# Fitting a nanobody to a RimI-like acetylase

Let us begin with an arginine. It projects from a helix of our target, a ribosomal protein S18 acetylase RimI-like enzyme from Herbiconiux, and our starting nanobody meets it with packing, hydrogen bonding and an opposite charge.

Here is the target: MPEIALRPFDPARAGDRAAVLEICVRTGDAGRDASGLHPDLRVLTDRWATPYLDLEPALAVLATVGDEVVGYVLGTADTVRFAERFAAHPSSLTPLERRKHAGRLLIVEAADLPAHLHIDLLPAAQGRGAGRALIEAFVAALPAGTAGVHLGVDAANTGAQAFYPRVGFRELRRDADGVLFGRMLG

And here is the starting nanobody: QVQLQESGGGLVQPGSSLRLSCAASGFDFSLYSMHWVRQAPGKGPEWVSSIGARGTFTNYATSVKGRFSISRDNPSKTLYLQMNSLRPEDSAVYYCARYKSSFPVKGSDDIDYRGQGTQVTVSS

In silico complex, binder last:
């Protein structure tokens, strides 16, 4: 099988952005394809991908097989600051939608775990070590002294829920919609 | 059952102050960021302010920044909005609101829970 490689997201490379947005959609329903679930798929990508690529491009890392992008990690080192920048960042979302989502980002745990990330892999790339490699690349790109990182996983995404404990995350809490994981750094 | 109940509205003159309250029950209030949203007749909902779960992070709509102050008291499960220098354009029904989940989940429903609202009327 062709080997998965990692490389930085290149904001000057239009194909990189397009690939991230396509994968975001194809994995946007608890890890499954969300393309049929939204009349305007920008409501998904403008919450979960585009703002990170625009505001935090240096933290975005791609997984590739040859020239094909098959997954990514993206996120922010400072959730509180990112939330304010997100609310001010024009997109297909209305000002109300941006402010509501920004408020949702401001979870209690962001004080102790200021970074957060999102990882998405196409099904063919899963189970091959790419998820672990993407997480470690993201952590390595964070500013020195970043205390921790968090992420949320959909309650229906049992594969992702099983994955994160194997790579050093622990469950912080859960509700009907999902599971919150965290990992201390340093 | 998640329940949110707003109070403290009324009819006031321009330049007056009001303090709105939102009593919360049926969930762990201390885990959720909270919001104030208002809706004037014939208009869609307008976000007013947000406060993080610990009360240390706040955001305001430009139209109210410097005049309104959001706060919370987690032990009493109560959210507040102090409204100063009220203007006729602040007249609306004010709702407190909460996300369905206390943390972001990709692809999940962003449905807010909100109360029945409290009317604020600023007469010119």
């Amino acid at each position: 099988m062709p080997e998965i490689a990692l490389r930085p997201f290149d904001p000057a490379r239009a194909g990189d952005r397009a690939a991230v947005l396509e994968i975001c959609v194809r994995t946007g329903d608890a890890g499954r394809d969300a393309s049929g679930l939204h009349p305007d798929l920008r409501v998904l990508t403008d919450r979960w991908a585009t703002p990170y690529l625009d505001l935090e491009p240096a933290l975005a890392v791609l997984a590739t097989v040859g020239d094909e992008v098959v997954g990514y990690v993206l996120g922010t080192a400072d959730t509180v600051r990112f939330a304010e920048r997100f609310a001010a960042h024009p997109s297909s979302l209305t000002p109300l939608e941006r402010r509501k989502h920004a408020g949702r980002l401001l979870i209690v745990e962001a004080a102790d775990l200021p970074a957060h990330l999102h990882i998405d892999l196409l099904p063919a790339a899963q189970g091959r070590g790419a998820g672990r490699a993407l997480i470690e690349a993201f952590v390595a790109a964070l500013p020195a002294g970043t205390a921790g990182v968090h992420l949320g996983v959909d309650a229906a995404n049992t594969g992702a829920q099983a994955f994160y404990p194997r790579v050093g995350f622990r469950e912080l809490r859960r509700d009907a919609d999902g599971v919150l994981f965290g990992r201390m750094l340093g | 059952q998640v329940q949110l109940q707003e109070s403290g509205g009324g009819l006031v003159q321009p330049g007056s102050s009001l303090r709105l309250s939102c009593a919360a029950s049926g969930f762990d209030f201390s885990l959720y960021s909270m919001h104030w949203v208002r809706q004037a007749p014939g208009k869609g909902p307008e976000w007013v302010s947000s406060i993080g779960a610990r009360g240390t992070f706040t955001n305001y709509a430009t139209s109210v920044k410097g005049r309104f102050s959001i706060s919370r008291d987690n032990p009493s499960k109560t959210l507040y909005l102090q409204m100063n220098s009220l203007r006729p354009e602040d007249s609306a029904v004010y709702y407190c609101a909460r996300y369905k989940s206390s943390f972001p989940v990709k692809g999940s429903d962003d449905i807010d829970y909100r109360g029945q609202g409290t009317q604020v009327t600023v007469s010119s």

We number each chain sequentially, without an antibody scheme, which makes that arginine the target's R104. Around it, the nanobody's CDR3 loop reaches from target C24 and W48 to the stretch from R173 to L180. CDR1, CDR2 and part of the framework lie along target L96 to V108.

All the structures and outcomes you will see are computed, and none has been measured in a laboratory. We compare each design with the parent sequence, meaning the best one so far. Mutations are always in the nanobody.

## 1. S to E at position 102

S102, in CDR3, hydrogen bonds to target R173 and D175. With glutamate here, predicted affinity is far lower. The complex cannot be modelled reliably, so we can only suspect that a longer, acidic side chain sits badly beside D175.

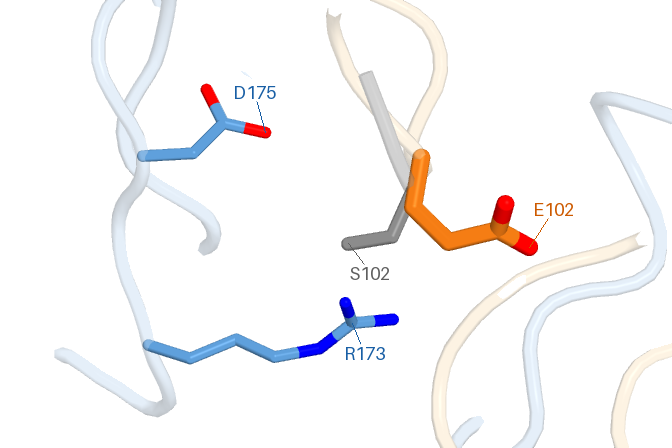
S to E at position 102, with the old side chain in gray, the new one in orange, and target R173 and D175 in blue. Throughout, dashed lines are the polar contacts of just the one model drawn; the text follows the consensus of the predictions, so the two can differ.

## 2. F to V at position 103 and V to F at position 105

Here two CDR3 residues trade places. F103 rests against target G152, D175 and G178 to L180, while V105 touches D154. The swap is predicted to improve binding greatly, and it becomes the parent sequence.

V103 still covers G178 to L180, and its backbone bonds to target R104. F105 spreads across target G152 to D154, D177 and G178. Glycines leave backbone exposed, which may suit a flat ring, although we cannot credit either mutation alone.

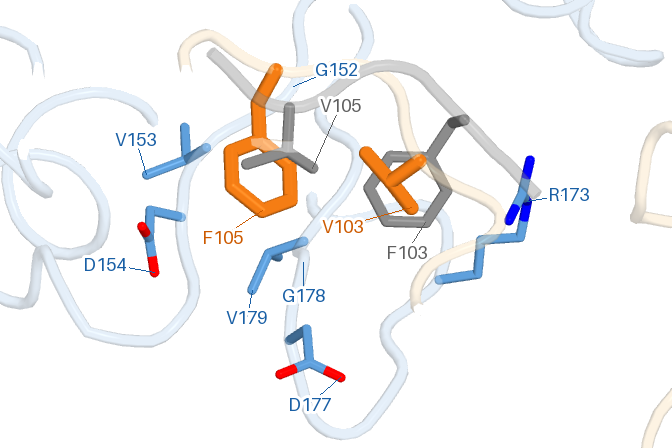
F to V at position 103 and V to F at position 105, with target G152 to D154 and D177 to V179.

## 3. L to D at position 31 and F to M at position 57

L31, in CDR1, leans on target R173, and F57, in CDR2, covers target A102, G103 and L106. This design is expected to be a much weaker binder. D31 gains a salt bridge to R173, but M57 retains only L106. Lost packing may outweigh the charge pair, though either mutation could be responsible.

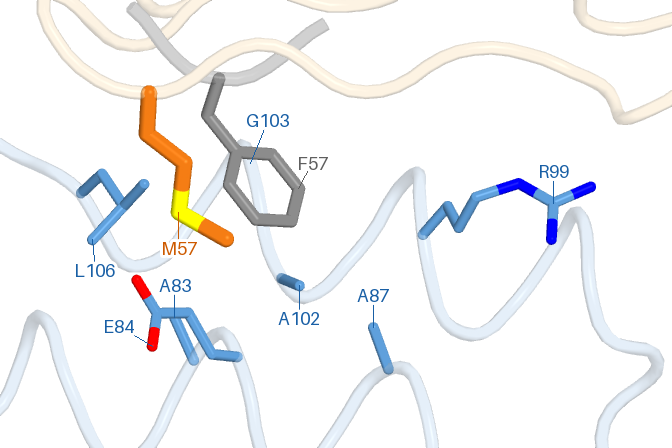
F to M at position 57, with target R99, A102, G103 and L106.

## 4. S to D at position 33

S33, in CDR1, just grazes target G103 and R104. Aspartate is predicted to be very damaging. It makes no closer contact itself, while the nanobody's F57 loses target A102 and L106, and its P104 loses target W48. Perhaps the larger, charged group shifts the surrounding interface.

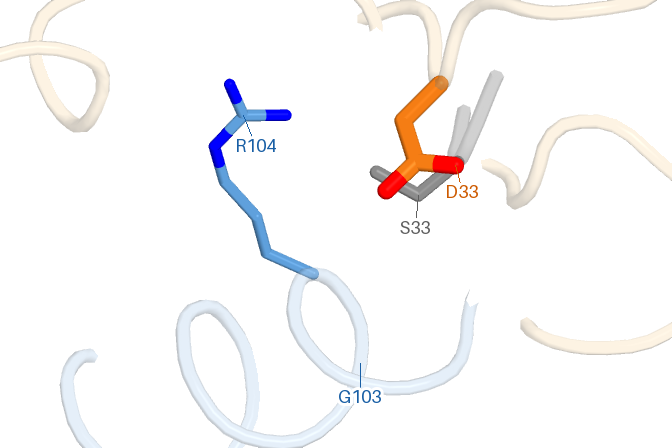
S to D at position 33, beside target G103 and R104.

## 5. V to Q at position 103

Back in CDR3, V103 lies on target G178 to L180 and bonds through its backbone to R104. Glutamine is inferior by the score. Yet it keeps those contacts and adds hydrogen bonds to target R173 and the G178 backbone. The contacts do not explain this, though stripping water from an amide may cost more than the bonds repay.

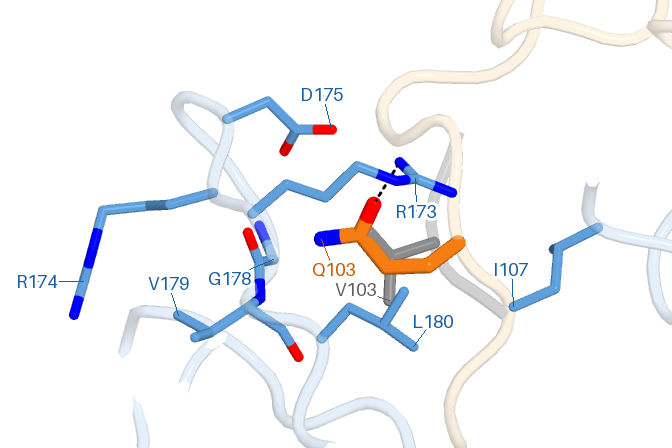
V to Q at position 103, with target R173 and G178 to L180.

## 6. V to F at position 103 and D to G at position 112

Now the valine on target G178 to L180 reverts to phenylalanine, with F105 still present. D112, late in CDR3, has no lasting partner in the parent sequence. Predicted affinity is much lower.

The ring touches more of the target, including I107 and D175, but the nanobody's S102 loses a hydrogen bond to D175. Crowding is plausible, as is a loop loosened by glycine, and we cannot separate them.

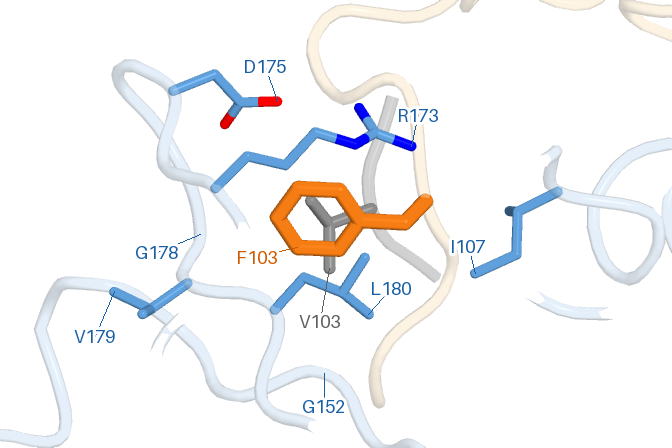
V to F at position 103, with target I107, G152, R173, D175 and G178 to L180.

## 7. S to N at position 33

The serine skimming target G103 and R104 now becomes a neutral amide. This is predicted to impair binding severely. N33 gains nothing, and the nanobody's F57 again loses target A102 and L106. So charge alone seems unlikely to explain the aspartate result, and size becomes our suspect.

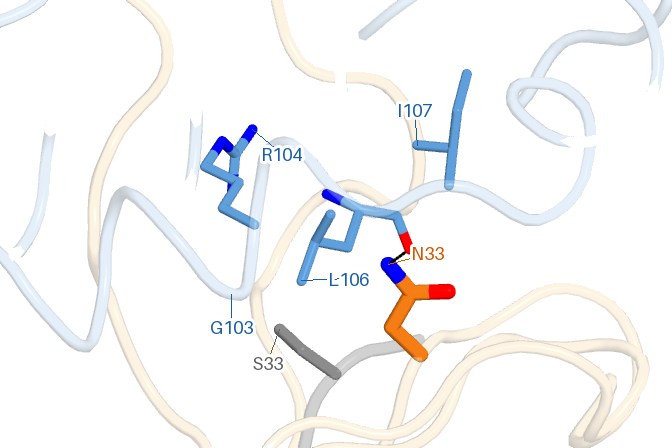
S to N at position 33, with target G103, R104, L106 and I107.

## 8. S to H at position 101 and K to Y at position 106

In CDR3, S101 hydrogen bonds to target R104 and D175 and touches D177. K106 lies along target G28, L44 and W48, bonds to T27 and the C24 backbone, and pairs with D120. The design is far inferior by the score, and no dependable structure emerges. Either ring might be too bulky for its place.

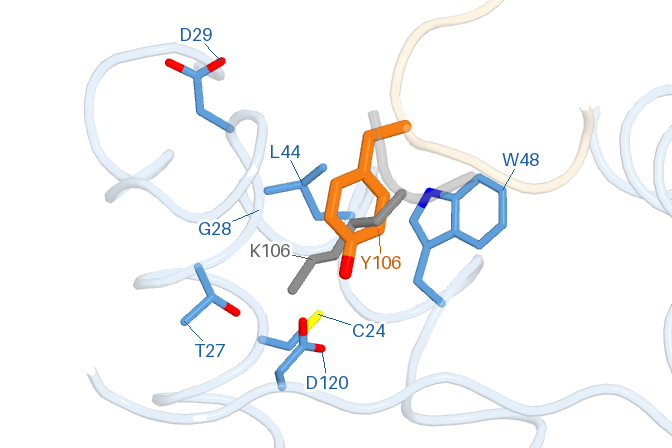
K to Y at position 106, with target C24, T27, W48 and D120.

## 9. S to M at position 102

S102 offers its hydroxyl to target R173 and D175. With methionine, we expect a much weaker binder. Only the backbone bond to D175 survives, and the nanobody's K100 loses its salt bridge to target D177. Taken with glutamate, this suggests a position suited to a small hydrogen-bonding group.

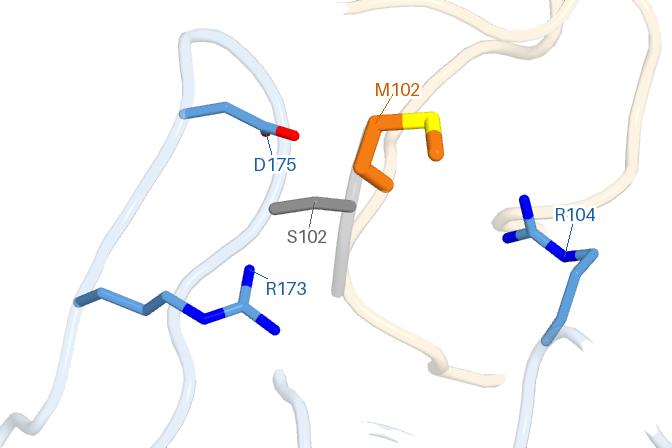
S to M at position 102, with target R104, R173 and D175.

## 10. S to T at position 33

What about adding just a methyl to the serine that brushes target G103 and R104? Predicted affinity is lower. T33 touches G103 and bonds to its backbone, but the nanobody's D109 loses packing against target R47 and W48. A local gain seems to be paid for elsewhere.

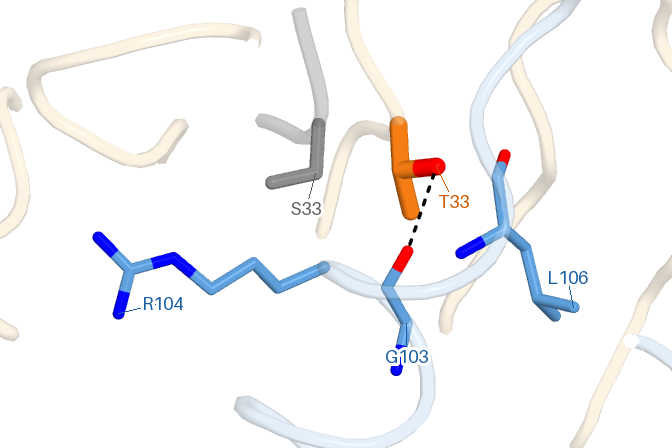
S to T at position 33, with target G103, R104 and L106.

## 11. A to V at position 53

A53, in CDR2, scarcely reaches target V108. Valine is predicted to be advantageous, and joins the earlier swap in the parent sequence.

V53 now nestles against V108, probably filling a hydrophobic gap. Elsewhere in the nanobody, R54 gives up its own contact with V108, and N59 gains a hydrogen bond to target R99.

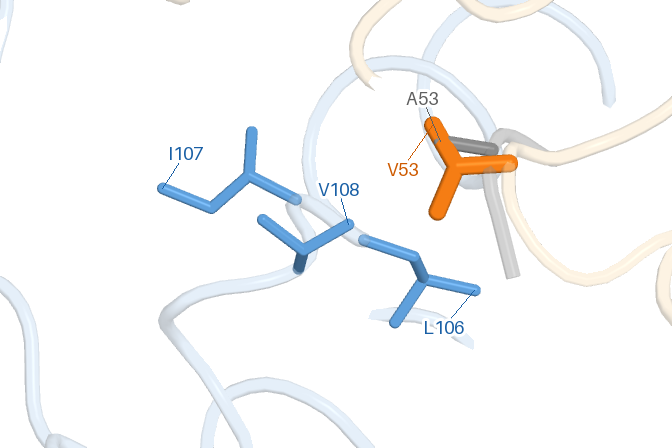
A to V at position 53, with target L106, I107 and V108.

## 12. K to P at position 106

Recall that K106 has extensive packing, hydrogen bonds to target C24 and T27, and a salt bridge to D120. Proline is predicted to be tolerated, with about the same result, and the parent sequence keeps lysine.

P106 touches only target W48. Perhaps lysine's bonds do little more than repay the cost of confining a flexible, charged chain.

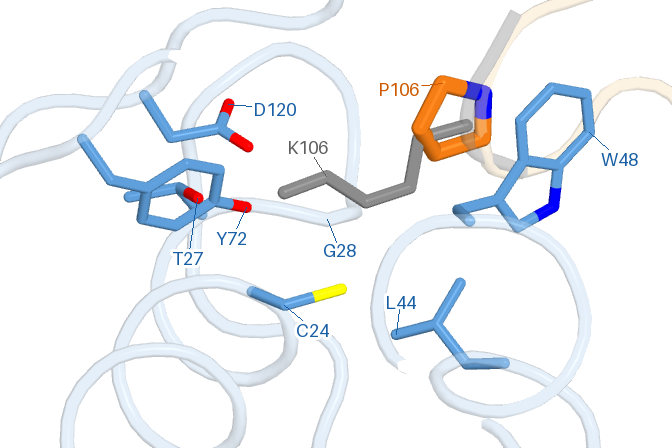
K to P at position 106, with target C24, T27, W48 and D120.

## 13. T to N at position 56

T56, in CDR2, makes no persistent contact with the target. Predicted affinity is essentially unchanged, so threonine stays. Asparagine finds no partner either, which is probably why it matters so little.

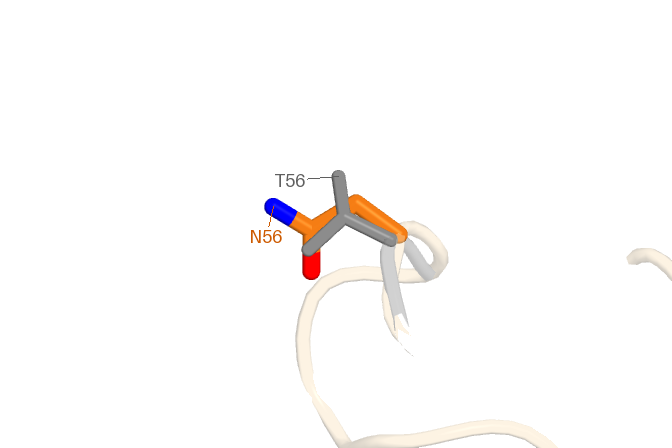
T to N at position 56, with no target residue near enough to draw.

## 14. S to D at position 33 and Y to P at position 99

In the current parent sequence, S33 lightly meets target G103, and Y99 of CDR3 rests on R104. Together the mutations are predicted to impair binding. Both new residues touch R104, but the nanobody's V103 loses its backbone bond to that arginine. The loop may have shifted, through either mutation.

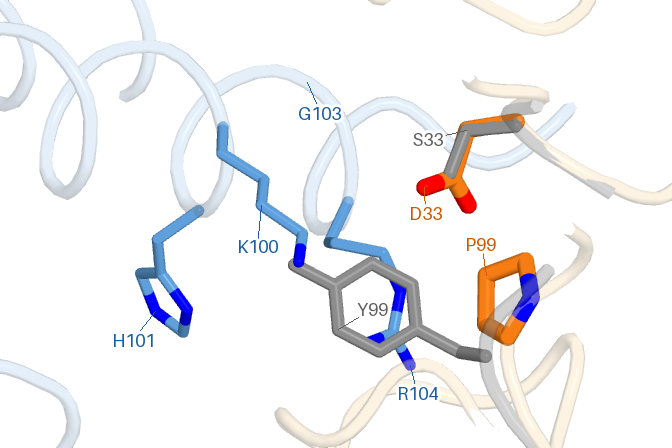
S to D at position 33 and Y to P at position 99, with target K100, H101, G103 and R104.

## 15. S to D at position 33

Now we change only the serine at the edge of target G103, with V53 in place. The result is expected to be a weaker binder. D33 bonds to the backbone of target R104, but nanobody N59 and D109 lose hydrogen bonds to the target's R99 backbone and W48, respectively. Again, extra bulk here appears to unsettle other contacts.

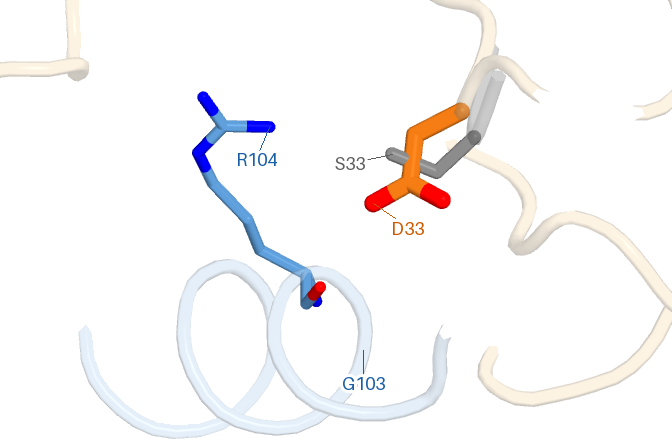
S to D at position 33, near target G103 and R104.

## 16. S to D at position 33 and K to P at position 106

We replace both the serine near target G103 and the lysine paired with target D120. The combination is predicted to be damaging. D33 hardly engages, and P106 keeps only target W48. Given how each fares alone, aspartate is the likelier cause.

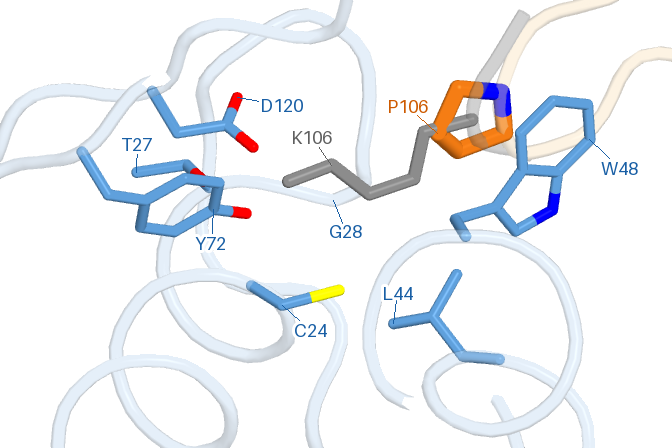
K to P at position 106, with target C24, G28, L44, W48 and D120.

## 17. K to F at position 106

Here an aromatic ring replaces the lysine that reaches target C24, T27 and D120. Predicted affinity is far lower. F106 touches target L44 and W48 without the polar bonds, while nanobody P104 loses its packing and D109 its hydrogen bond with W48. Since proline also gives up lysine's bonds, the ring's bulk is the more plausible problem.

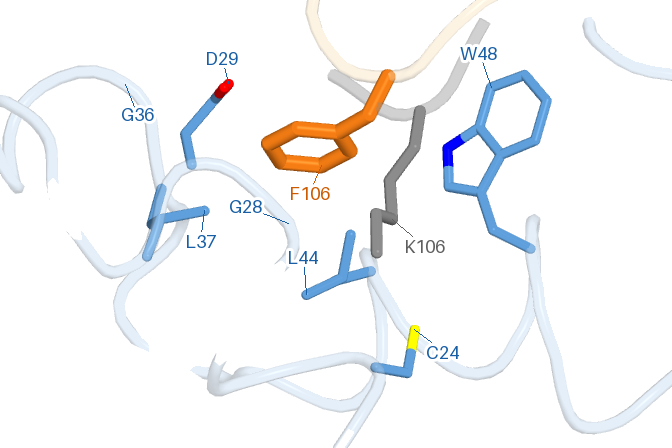
K to F at position 106, with target C24, G28, L44 and W48.

## What this target wants

The best design overall is design 11: QVQLQESGGGLVQPGSSLRLSCAASGFDFSLYSMHWVRQAPGKGPEWVSSIGVRGTFTNYATSVKGRFSISRDNPSKTLYLQMNSLRPEDSAVYYCARYKSSVPFKGSDDIDYRGQGTQVTVSS

It carries A to V at position 53, F to V at position 103 and V to F at position 105, and is expected to be a much stronger binder than our starting nanobody.

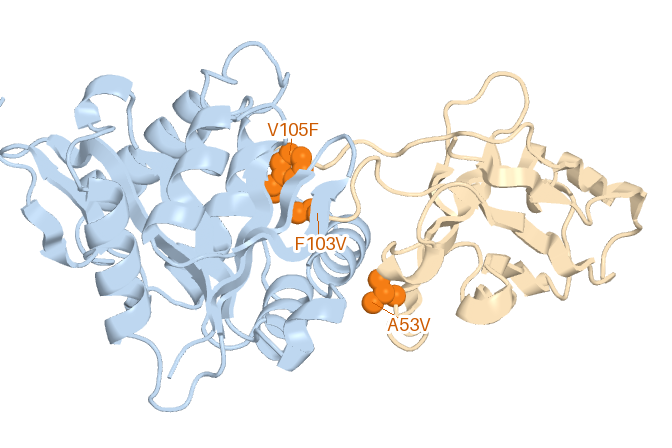
The final complex, with the target in pale blue, the nanobody in pale orange and the mutated side chains as orange spheres.

So what should you take home? In the modelled complex, CDR3 carries most of the interface, wrapping target R104 while its S101 and S102 bond to target D175. The predictions favor serine at position 102, and a compact hydrophobic residue at 103 together with an aromatic ring at 105. In CDR2 they favor valine at 53, against target V108. The nanobody's L31 and F57 also look worth keeping, although they are only changed as a pair.

The predictions argue against enlarging serine at 33, long side chains at 102, glutamine at 103, and aromatic rings at 106, where lysine or proline serves about equally. Above all, they favor side chains that fit the available space, since a new hydrogen bond or salt bridge often comes with lower predicted affinity.